# Paired mutations in an antibody Fv against a MoaD/ThiS family protein

The target is a MoaD/ThiS family protein from Methanomicrobiaceae.

Target sequence: MVSIEITVFARFKETFGGLRKLEISEDKCRDFSVKDALLKLCSETEGGYEVLFDSDEEILDSVLLMHNKKRISAGDADDIIIQDGDGIVLYPPVSGG

Starting design, VH (H:) and VL (L:), each chain numbered sequentially: VH: EVQLLQSGAELVRPGALVKLSCKASGFDITDLDHHWVKQRPEQGLEWFGWIINDIGIAIYDPKFQGKASITADTSSNTAYLQLSSLTSEDTAVYYCAGDEQDDSEIEYWGQGTSVTVSS VL: DVLMTQTPLSLPVSLGDQASISCRSSQSLLQYDGNNYLEWYLQKPGQSPKLLIYKASNRDSGVPDRFSGSGSGTDFTLKISRVEAEDLGVYYCFQNRSVYLTFGGGTKLEIK

The two are predicted to dock like this:
Amino acid sequence: MVSIEITVFARFKETFGGLRKLEISEDKCRDFSVKDALLKLCSETEGGYEVLFDSDEEILDSVLLMHNKKRISAGDADDIIIQDGDGIVLYPPVSGG
Amino acid sequence: EVQLLQSGAELVRPGALVKLSCKASGFDITDLDHHWVKQRPEQGLEWFGWIINDIGIAIYDPKFQGKASITADTSSNTAYLQLSSLTSEDTAVYYCAGDEQDDSEIEYWGQGTSVTVSS
Amino acid sequence: DVLMTQTPLSLPVSLGDQASISCRSSQSLLQYDGNNYLEWYLQKPGQSPKLLIYKASNRDSGVPDRFSGSGSGTDFTLKISRVEAEDLGVYYCFQNRSVYLTFGGGTKLEIK
Repeated sequence: MVSIEITVFARFKETFGGLRKLEISEDKCRDFSVKDALLKLCSETEGGYEVLFDSDEEILDSVLLMHNKKRISAGDADDIIIQDGDGIVLYPPVSGG
Repeated sequence: EVQLLQSGAELVRPGALVKLSCKASGFDITDLDHHWVKQRPEQGLEWFGWIINDIGIAIYDPKFQGKASITADTSSNTAYLQLSSLTSEDTAVYYCAGDEQDDSEIEYWGQGTSVTVSS
Repeated sequence: DVLMTQTPLSLPVSLGDQASISCRSSQSLLQYDGNNYLEWYLQKPGQSPKLLIYKASNRDSGVPDRFSGSGSGTDFTLKISRVEAEDLGVYYCFQNRSVYLTFGGGTKLEIK
């Protein structure tokens, strides 16, 4: 069993709450990306999909991500396979203007 | 050169609250992430949280949630640690430390702030 | 949380000896990018910790080449080929792979 934490900030808290834990069987996580973790989070949360993804299953520009301590892009999210104990941080862009 | 300068020693009573500061110089703190590390007398180092300074997001070891509050003020180039409901177990030296964003290694360390909780 | 176990707790040496310190983690520190997120720190008496090694084997700037780090996954070693007086203090391994970062318990390097 692989366990990860998703920490959610700012306006995303209204949809997802603050902290979410996801459990994935080890058989299923061999190809389980950060993006797949976000899709799983959305499947467990009413209204979650429209907050994080567009109609083409692409992560919205309004969704910024960290994997552990590193900021990652939407492309990275599809390519990074989760490991037990991983953390994901969801936050909106800093509004500079 | 990057320096982290921490506030002076604190002698406080049980149940009190203390706020420690960590001022960066030689770097804008929006280019650093700050970590906080506790070291009790004659004991080892214990990391308990960090803050992503440019967006103000703090992440805590669960053991320190409710005890510690980590913040940053980018206008004063200063990170802060607030400790609440102090007990004798909080008597320690508290280090602030920093890594450059997108790096993993914690390169910069403050001199530490001694907090003594006595009745 | 990732547990970090250092051995030995105390390592008495004579100057000029080789020293070897072991660190084991409860989870692999190897990430998808091929790096092991393991650091070594030295804390001299009365001083702040100082970074020696990052990503298991890379020396930080200014660290003498008598210090070397090795290992992968869950088992890591710090070696000092010829101990000098300035090397005395407490050595800590530290993992920064996970969301919650963890120090080992420390190894005190001291003179016999």

Every structure described here was modelled, and every design was judged from its model; nothing was measured.

## H:Ala58 to Tyr with L:Ser98 to His

H:Ala58, in CDR-H2, only grazed the target's Phe9. L:Ser98, in CDR-L3, used its side chain to hydrogen-bond the backbone of the target's Gly85. The design exchanged both small residues for larger aromatic ones.

It came out far behind in the prediction, and the starting design remained the current lead. The model no longer placed the antibody reliably on the target, so no new contacts could be read. The added bulk may have been hard to fit, but the pair does not show which mutation did the harm.

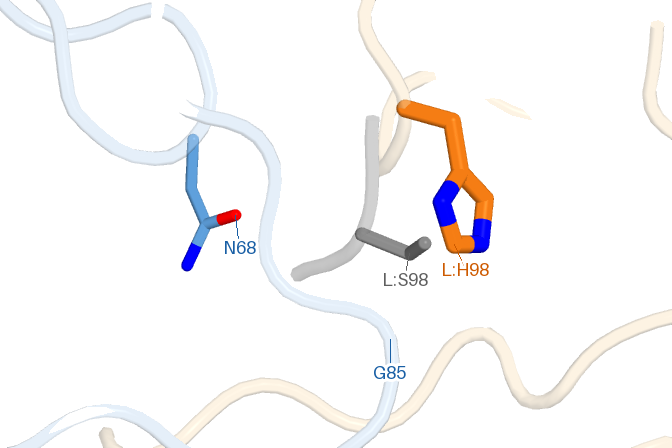
L:Ser98 to His near the target's Asn68 and Gly85, with the old side chain in gray, the new one in orange and target residues in blue. The close-ups each come from a single predicted structure, whose polar contacts are dashed; the discussion ignores those that don't recur across predictions.

## H:Asp102 to Glu with L:Tyr100 to His

H:Asp102, in CDR-H3, made slight contact with the target's Lys70. L:Tyr100, in CDR-L3, hydrogen-bonded to the target's Glu5 and packed against it.

The prediction put this design level with the current lead, which was kept. L:His100 held the hydrogen bond to Glu5 but not the packing, while H:Glu102 found no lasting partner. Elsewhere, L:Gln27 gained a hydrogen bond and packing with Asp84, and L:Val99 gained a backbone-to-backbone hydrogen bond with Gly85. Histidine is polar, which probably let it go on serving Glu5.

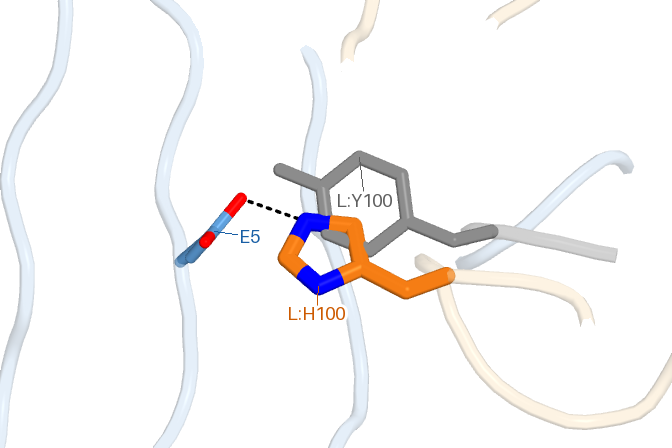
L:Tyr100 to His beside the target's Glu5.

## L:Tyr37 to Leu with L:Tyr100 to Phe

Both mutations fell in the light chain. L:Tyr37, in CDR-L1, touched the target's Lys70 only lightly, whereas L:Tyr100 still had its hydrogen bond and packing with Glu5.

In the prediction this design came out far behind, leaving the current lead in place. No dependable placement emerged, so the fate of either contact is unknown. Phenylalanine lacks tyrosine's hydroxyl and cannot make the hydrogen bond to Glu5, but that loss need not account for so large a drop, and L:Leu37 may have contributed.

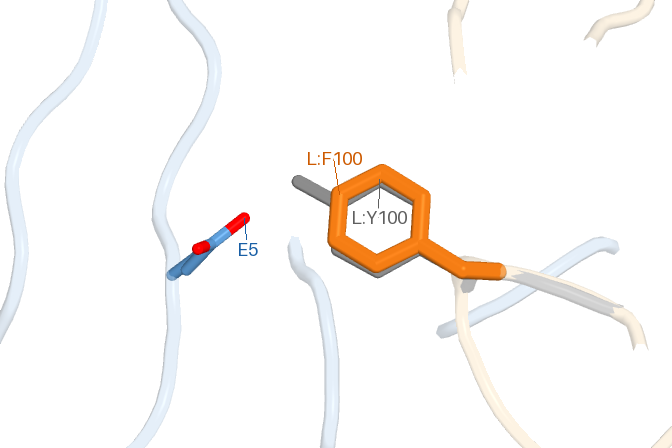
L:Tyr100 to Phe, laid onto the earlier design's pose, beside the target's Glu5.

## H:His35 to Trp with L:Asp33 to Leu

H:His35, in CDR-H1, packed against the target's Lys69. L:Asp33, in CDR-L1, had no stable contact with the target. The mutations brought in a much larger aromatic ring on one chain and a hydrophobic side chain in place of a charged one on the other.

The design came out far behind in the prediction and was not carried forward. Its binding position could not be settled. Tryptophan's size may have been a poor fit beside Lys69, although the effect of L:Leu33 cannot be separated from it.

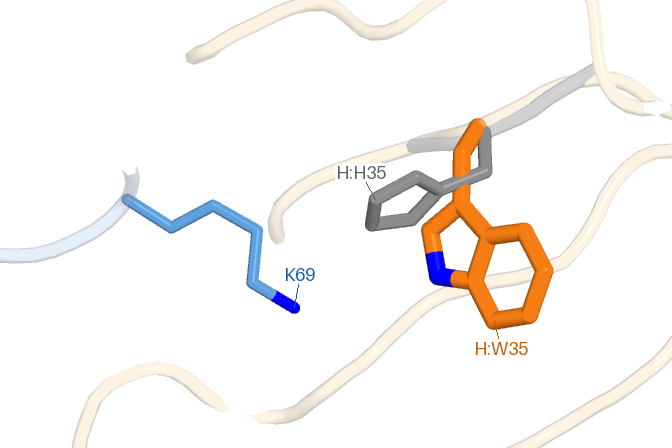
H:His35 to Trp, laid onto the earlier design's pose, near the target's Lys69.

## H:Asp99 to Glu with L:Ser98 to Gly

H:Asp99, in CDR-H3, formed a salt bridge with the target's Lys69. L:Ser98 again started with its side-chain hydrogen bond to the backbone of Gly85, this time to be replaced by a residue with no side chain.

This design came out ahead in the prediction and became the current lead. H:Glu99 preserved the salt bridge, and L:Gly98 merely brushed Asn68 and Lys69. L:Asn96 gained a hydrogen bond to Lys69, while the backbone hydrogen bond from H:Ser104 to that lysine disappeared. Glutamate's negative charge suits Lys69 as aspartate's did, but the source of the gain is unresolved between the two mutations.

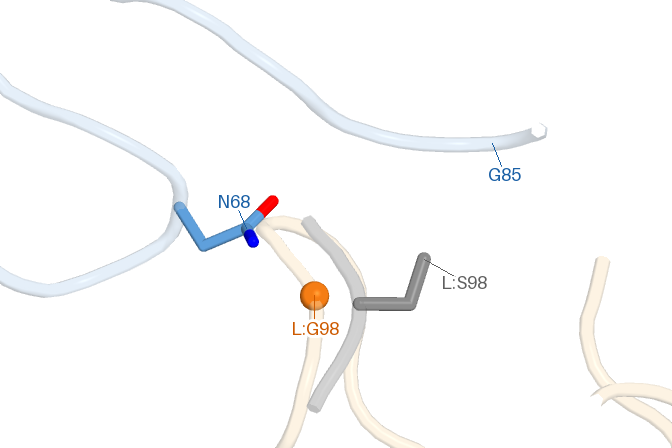
L:Ser98 to Gly near the target's Asn68 and Gly85.

## H:Asp54 to Glu with H:Ile57 to Val

With H:Glu99 and L:Gly98 carried forward, the next mutations were both in CDR-H2. H:Asp54 made a salt bridge with the target's Arg71, and H:Ile57 packed on Phe9 and Tyr91.

The result was level with the current lead in the prediction, so the lead did not change. H:Glu54 kept the salt bridge. H:Val57 stayed against Phe9 but gave up Tyr91. H:Ser104 gained a hydrogen bond to Lys70, and L:Asn96 stopped packing on Lys69. Both replacements were conservative, retaining charge at one position and hydrophobicity at the other, which probably explains the small effect.

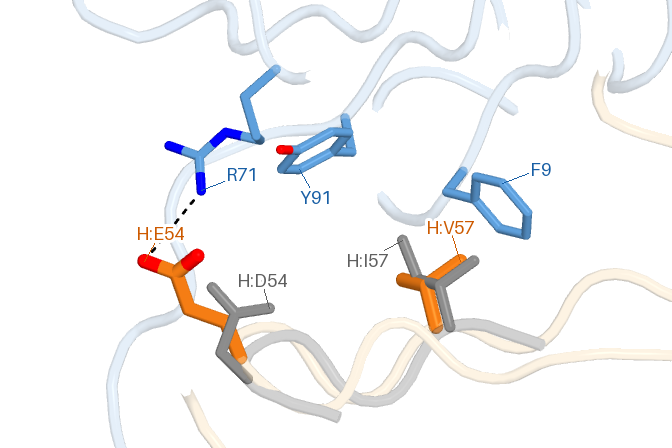
H:Asp54 to Glu and H:Ile57 to Val near the target's Phe9, Arg71 and Tyr91.

## H:Ile55 to Asn with L:Arg97 to Phe

H:Ile55, in CDR-H2, packed against the target's Tyr91 and Val94. L:Arg97, in CDR-L3, formed a salt bridge with Asp86, and its side chain also hydrogen-bonded the backbone of Asp84.

The prediction placed this design far behind, and the current lead stood. The antibody's position on the target became uncertain, so new contacts cannot be described. Phenylalanine has no charge to pair with Asp86, a likely handicap, but asparagine also put a polar group where a hydrophobic one had packed. Their shares cannot be divided.

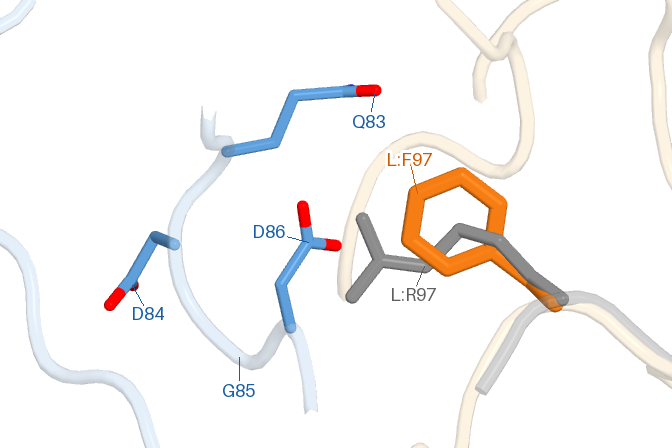
L:Arg97 to Phe, laid onto the earlier design's pose, near the target's Gln83, Asp84, Gly85 and Asp86.

## H:Asp33 to Tyr with H:Ile57 to Gly

H:Asp33, in CDR-H1, made a salt bridge with the target's Arg71. H:Ile57 packed on Phe9 and Tyr91, and here its side chain was removed altogether.

The design came out ahead in the prediction and replaced the current lead. H:Tyr33 packed on Met66 and Lys69, and its side chain hydrogen-bonded the backbone of Lys69. H:Gly57 only skimmed Phe9. Nearby, H:His35 now packed on Lys69, H:Ile55 on Phe9 and H:Ile59 on Thr7, while L:Asn96 and L:Leu101 lost their packing on Lys69. Tyrosine can both pack and hydrogen-bond, which plausibly helped at this site, though H:Gly57 arrived with it.

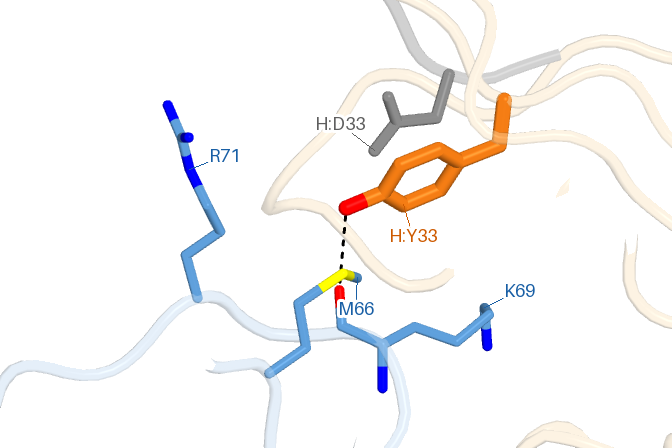
H:Asp33 to Tyr near the target's Met66, Lys69 and Arg71.

## H:Asp54 to Glu with L:Tyr100 to Thr

The current lead now also contained H:Tyr33 and H:Gly57. In it, H:Asp54 packed against the target's Val94, and L:Tyr100 retained its hydrogen bond and packing with Glu5.

Neither ahead nor behind, this design came out level in the prediction, and the lead was retained. H:Glu54 still packed on Val94, but L:Thr100 had no stable contact with the target. Threonine is smaller than tyrosine, which may be why it lost Glu5. The level result suggests that this contact was not indispensable here, unless the other mutation offset its loss.

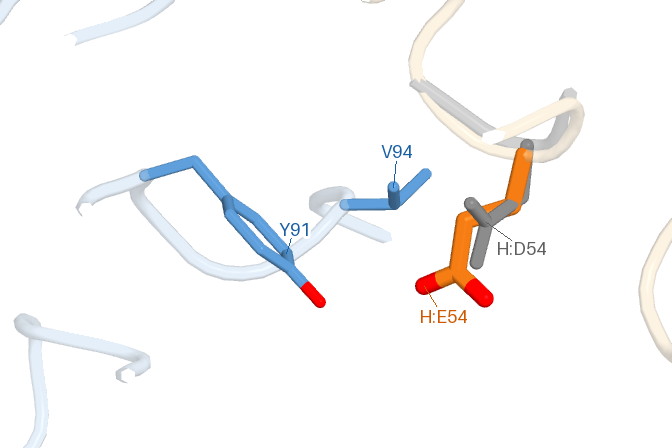
H:Asp54 to Glu near the target's Tyr91 and Val94.

## L:Tyr32 to Gly with L:Arg97 to Asp

L:Tyr32, in CDR-L1, packed on the target's His67 and Ile80 and made a hydrogen bond from its backbone to Gln83. L:Arg97 held its salt bridge with Asp86 and its side-chain hydrogen bond to the backbone of Asp84.

This design came out far behind in the prediction, so neither mutation was kept. L:Gly32 had no lasting contact, and L:Asp97 only grazed Asn68. Aspartate reversed the charge facing an acidic patch, probably an unfavorable change, but the loss of the tyrosine side chain came at the same time.

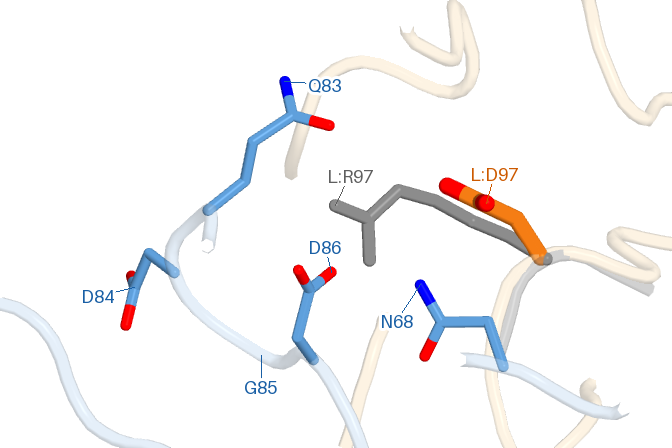
L:Arg97 to Asp near the target's Asn68, Gln83, Asp84, Gly85 and Asp86.

## H:Asp54 to Leu with L:Arg97 to Thr

H:Asp54 packed on the target's Val94, and L:Arg97 remained paired with Asp86 and bonded to the backbone of Asp84. The mutations replaced both charged residues with uncharged ones.

In the prediction the design came out behind, and the current lead was kept. H:Leu54 continued to pack on Val94. L:Thr97 made a backbone hydrogen bond to Asn68 but lost the arginine's contacts. L:Leu101 gained packing on Lys69, while L:Val99 lost its packing on Asn68. Threonine cannot form a salt bridge with Asp86, a plausible cause, though H:Leu54 cannot be cleared.

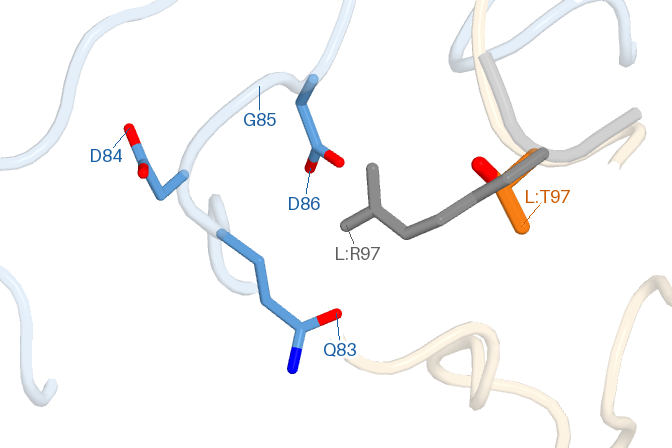
L:Arg97 to Thr near the target's Gln83, Asp84, Gly85 and Asp86.

## H:Ile59 to Val with L:Leu30 to Glu

H:Ile59, in CDR-H2, packed on the target's Thr7 and Phe9. L:Leu30, in CDR-L1, hydrogen-bonded Gln83 through its backbone.

The design came out behind in the prediction and went no further. H:Val59 kept Phe9 but lost Thr7, and L:Glu30 made only marginal contact with Gln83. H:Ile55 shifted its packing from Phe9 to Leu64, H:His35 lost Lys69, and L:Val99 lost Asn68. In partial exchange, L:Gln31 packed on Asn68, and the side chain of L:Arg97 hydrogen-bonded the backbone of Gly85. Valine's smaller side chain may have covered less of the hydrophobic surface, but L:Glu30 could equally have been at fault.

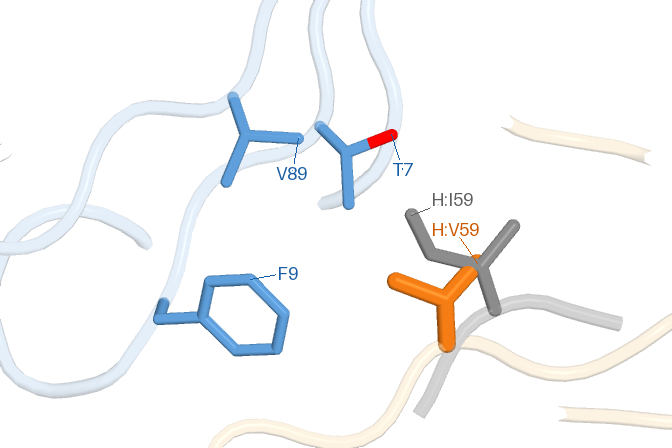
H:Ile59 to Val near the target's Thr7, Phe9 and Val89.

## H:Ile52 to Lys with L:Arg97 to Met

H:Ile52, in CDR-H2, packed on the target's Met66. L:Arg97 had the same contacts with Asp84 and Asp86 as before.

This design came out far behind in the prediction, and the current lead was unchanged. H:Lys52 found no stable contact, and L:Met97 just touched Asn68 and Lys69. L:Leu101 gained packing on Lys69, but L:Tyr32 lost His67 and L:Tyr100 lost its packing on Glu5. Methionine is uncharged and could not replace the salt bridge to Asp86; H:Lys52, a charged residue in a hydrophobic contact, may have been just as costly.

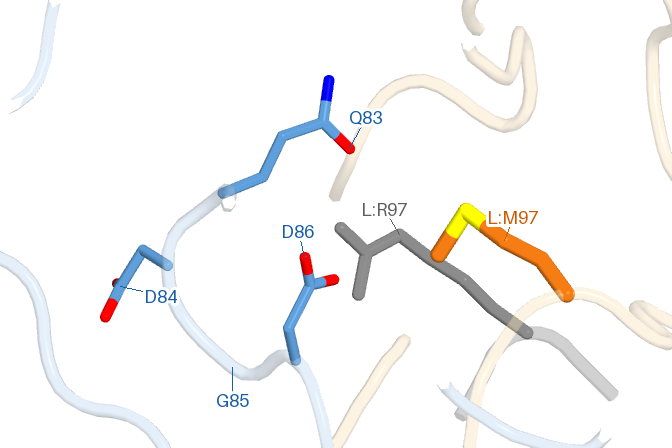
L:Arg97 to Met near the target's Gln83, Asp84, Gly85 and Asp86.

## H:Trp50 to Ile with L:Tyr100 to Glu

H:Trp50, in CDR-H2, packed across the target's Met66 and Lys69. L:Tyr100 hydrogen-bonded Glu5 and packed on it.

The prediction put the design far behind, and it was set aside. No trustworthy placement remained from which to read contacts. Isoleucine is smaller than tryptophan and lacks its aromatic ring, so it may have covered Met66 and Lys69 less well. L:Glu100 would also have brought a like charge toward Glu5, and the two effects cannot be told apart.

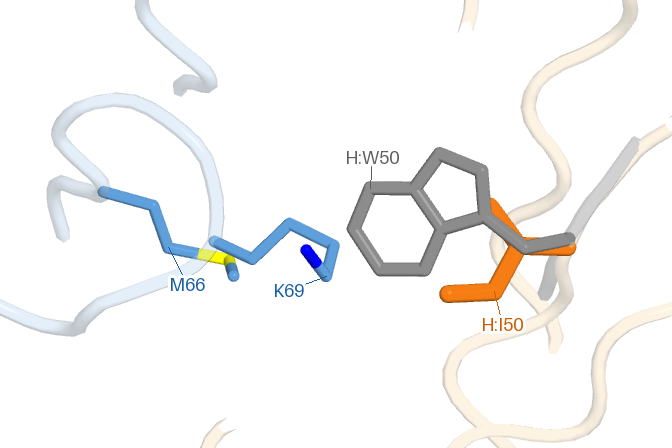
H:Trp50 to Ile, laid onto the earlier design's pose, near the target's Met66 and Lys69.

## L:Gln31 to Asp with L:Val99 to Asn

L:Gln31, in CDR-L1, hydrogen-bonded the target's Asn68. L:Val99, in CDR-L3, packed on Asn68 and Gly87.

The design came out ahead in the prediction and became the current lead. L:Asp31 kept the hydrogen bond to Asn68 and added a salt bridge with Lys70, despite sitting close to the like-charged Asp86. L:Asn99 retained packing on Gly87 but not on Asn68. The new charge pairing with Lys70 is a likely source of the gain, although L:Asn99 was not tested separately.

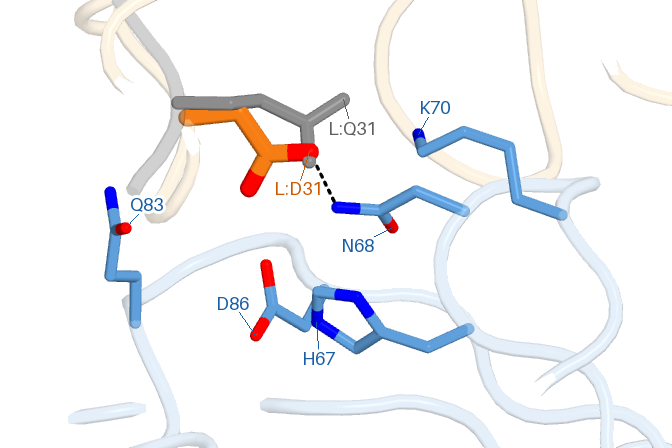
L:Gln31 to Asp near the target's His67, Asn68, Lys70, Gln83 and Asp86.

## The final design

That last lead was the best design overall, and it came out far ahead of the starting design in the prediction. It carried H:Asp33 to Tyr, H:Ile57 to Gly, H:Asp99 to Glu, L:Gln31 to Asp, L:Ser98 to Gly and L:Val99 to Asn.

Final design, VH and VL: VH: EVQLLQSGAELVRPGALVKLSCKASGFDITDLYHHWVKQRPEQGLEWFGWIINDIGGAIYDPKFQGKASITADTSSNTAYLQLSSLTSEDTAVYYCAGEEQDDSEIEYWGQGTSVTVSS VL: DVLMTQTPLSLPVSLGDQASISCRSSQSLLDYDGNNYLEWYLQKPGQSPKLLIYKASNRDSGVPDRFSGSGSGTDFTLKISRVEAEDLGVYYCFQNRGNYLTFGGGTKLEIK

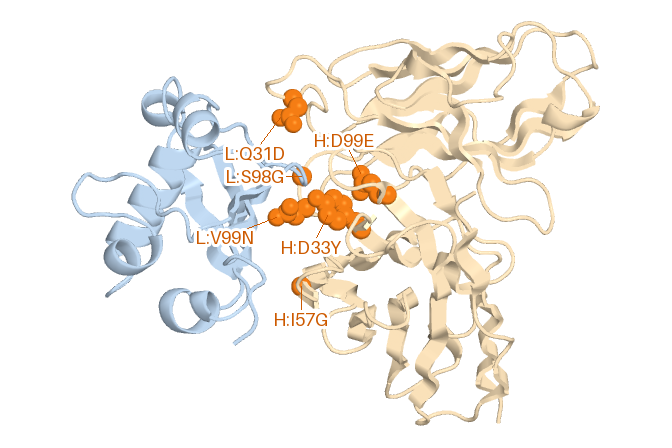
The whole final complex, with the target in pale blue, the binder in pale orange and the side chains that differ from the start as orange spheres.

## What this target wants from a binder

The predictions favored a heavy chain that covered the target's hydrophobic surface and answered its lysines. H:Trp50 and H:Ile52 lay against Met66, while H:Ile55 and H:Ile59 covered Phe9 and its neighbors. Designs that made these positions smaller or polar came out behind, though always alongside a second mutation. H:Ile57 was more permissive: valine came out level, and glycine was part of a design that came out ahead. At H:33, tyrosine appeared in a winning pair, and at H:99 an acidic residue suited Lys69. H:Asp54 to Glu came out level in both designs that included it.

On the light chain, L:Arg97 was the most consistent signal. Phenylalanine, aspartate, threonine and methionine all came out behind, so the predictions favored keeping a positive charge near Asp84 and Asp86, even though no design changed this residue alone. L:Tyr32 is also best kept, with the same reservation. An acidic residue at L:31 could reach Lys70, and glycine at L:98 was accepted where histidine was not, each judged only in a pair.

L:Tyr100 calls for more caution. Histidine and threonine came out level, while phenylalanine and glutamate were in designs that fell far behind, so contact with Glu5 looks useful but not clearly essential. The features to avoid are extra bulk at H:35, H:58 or L:98, polar or charged replacements within the hydrophobic part of CDR-H2, and loss of the positive charge at L:97.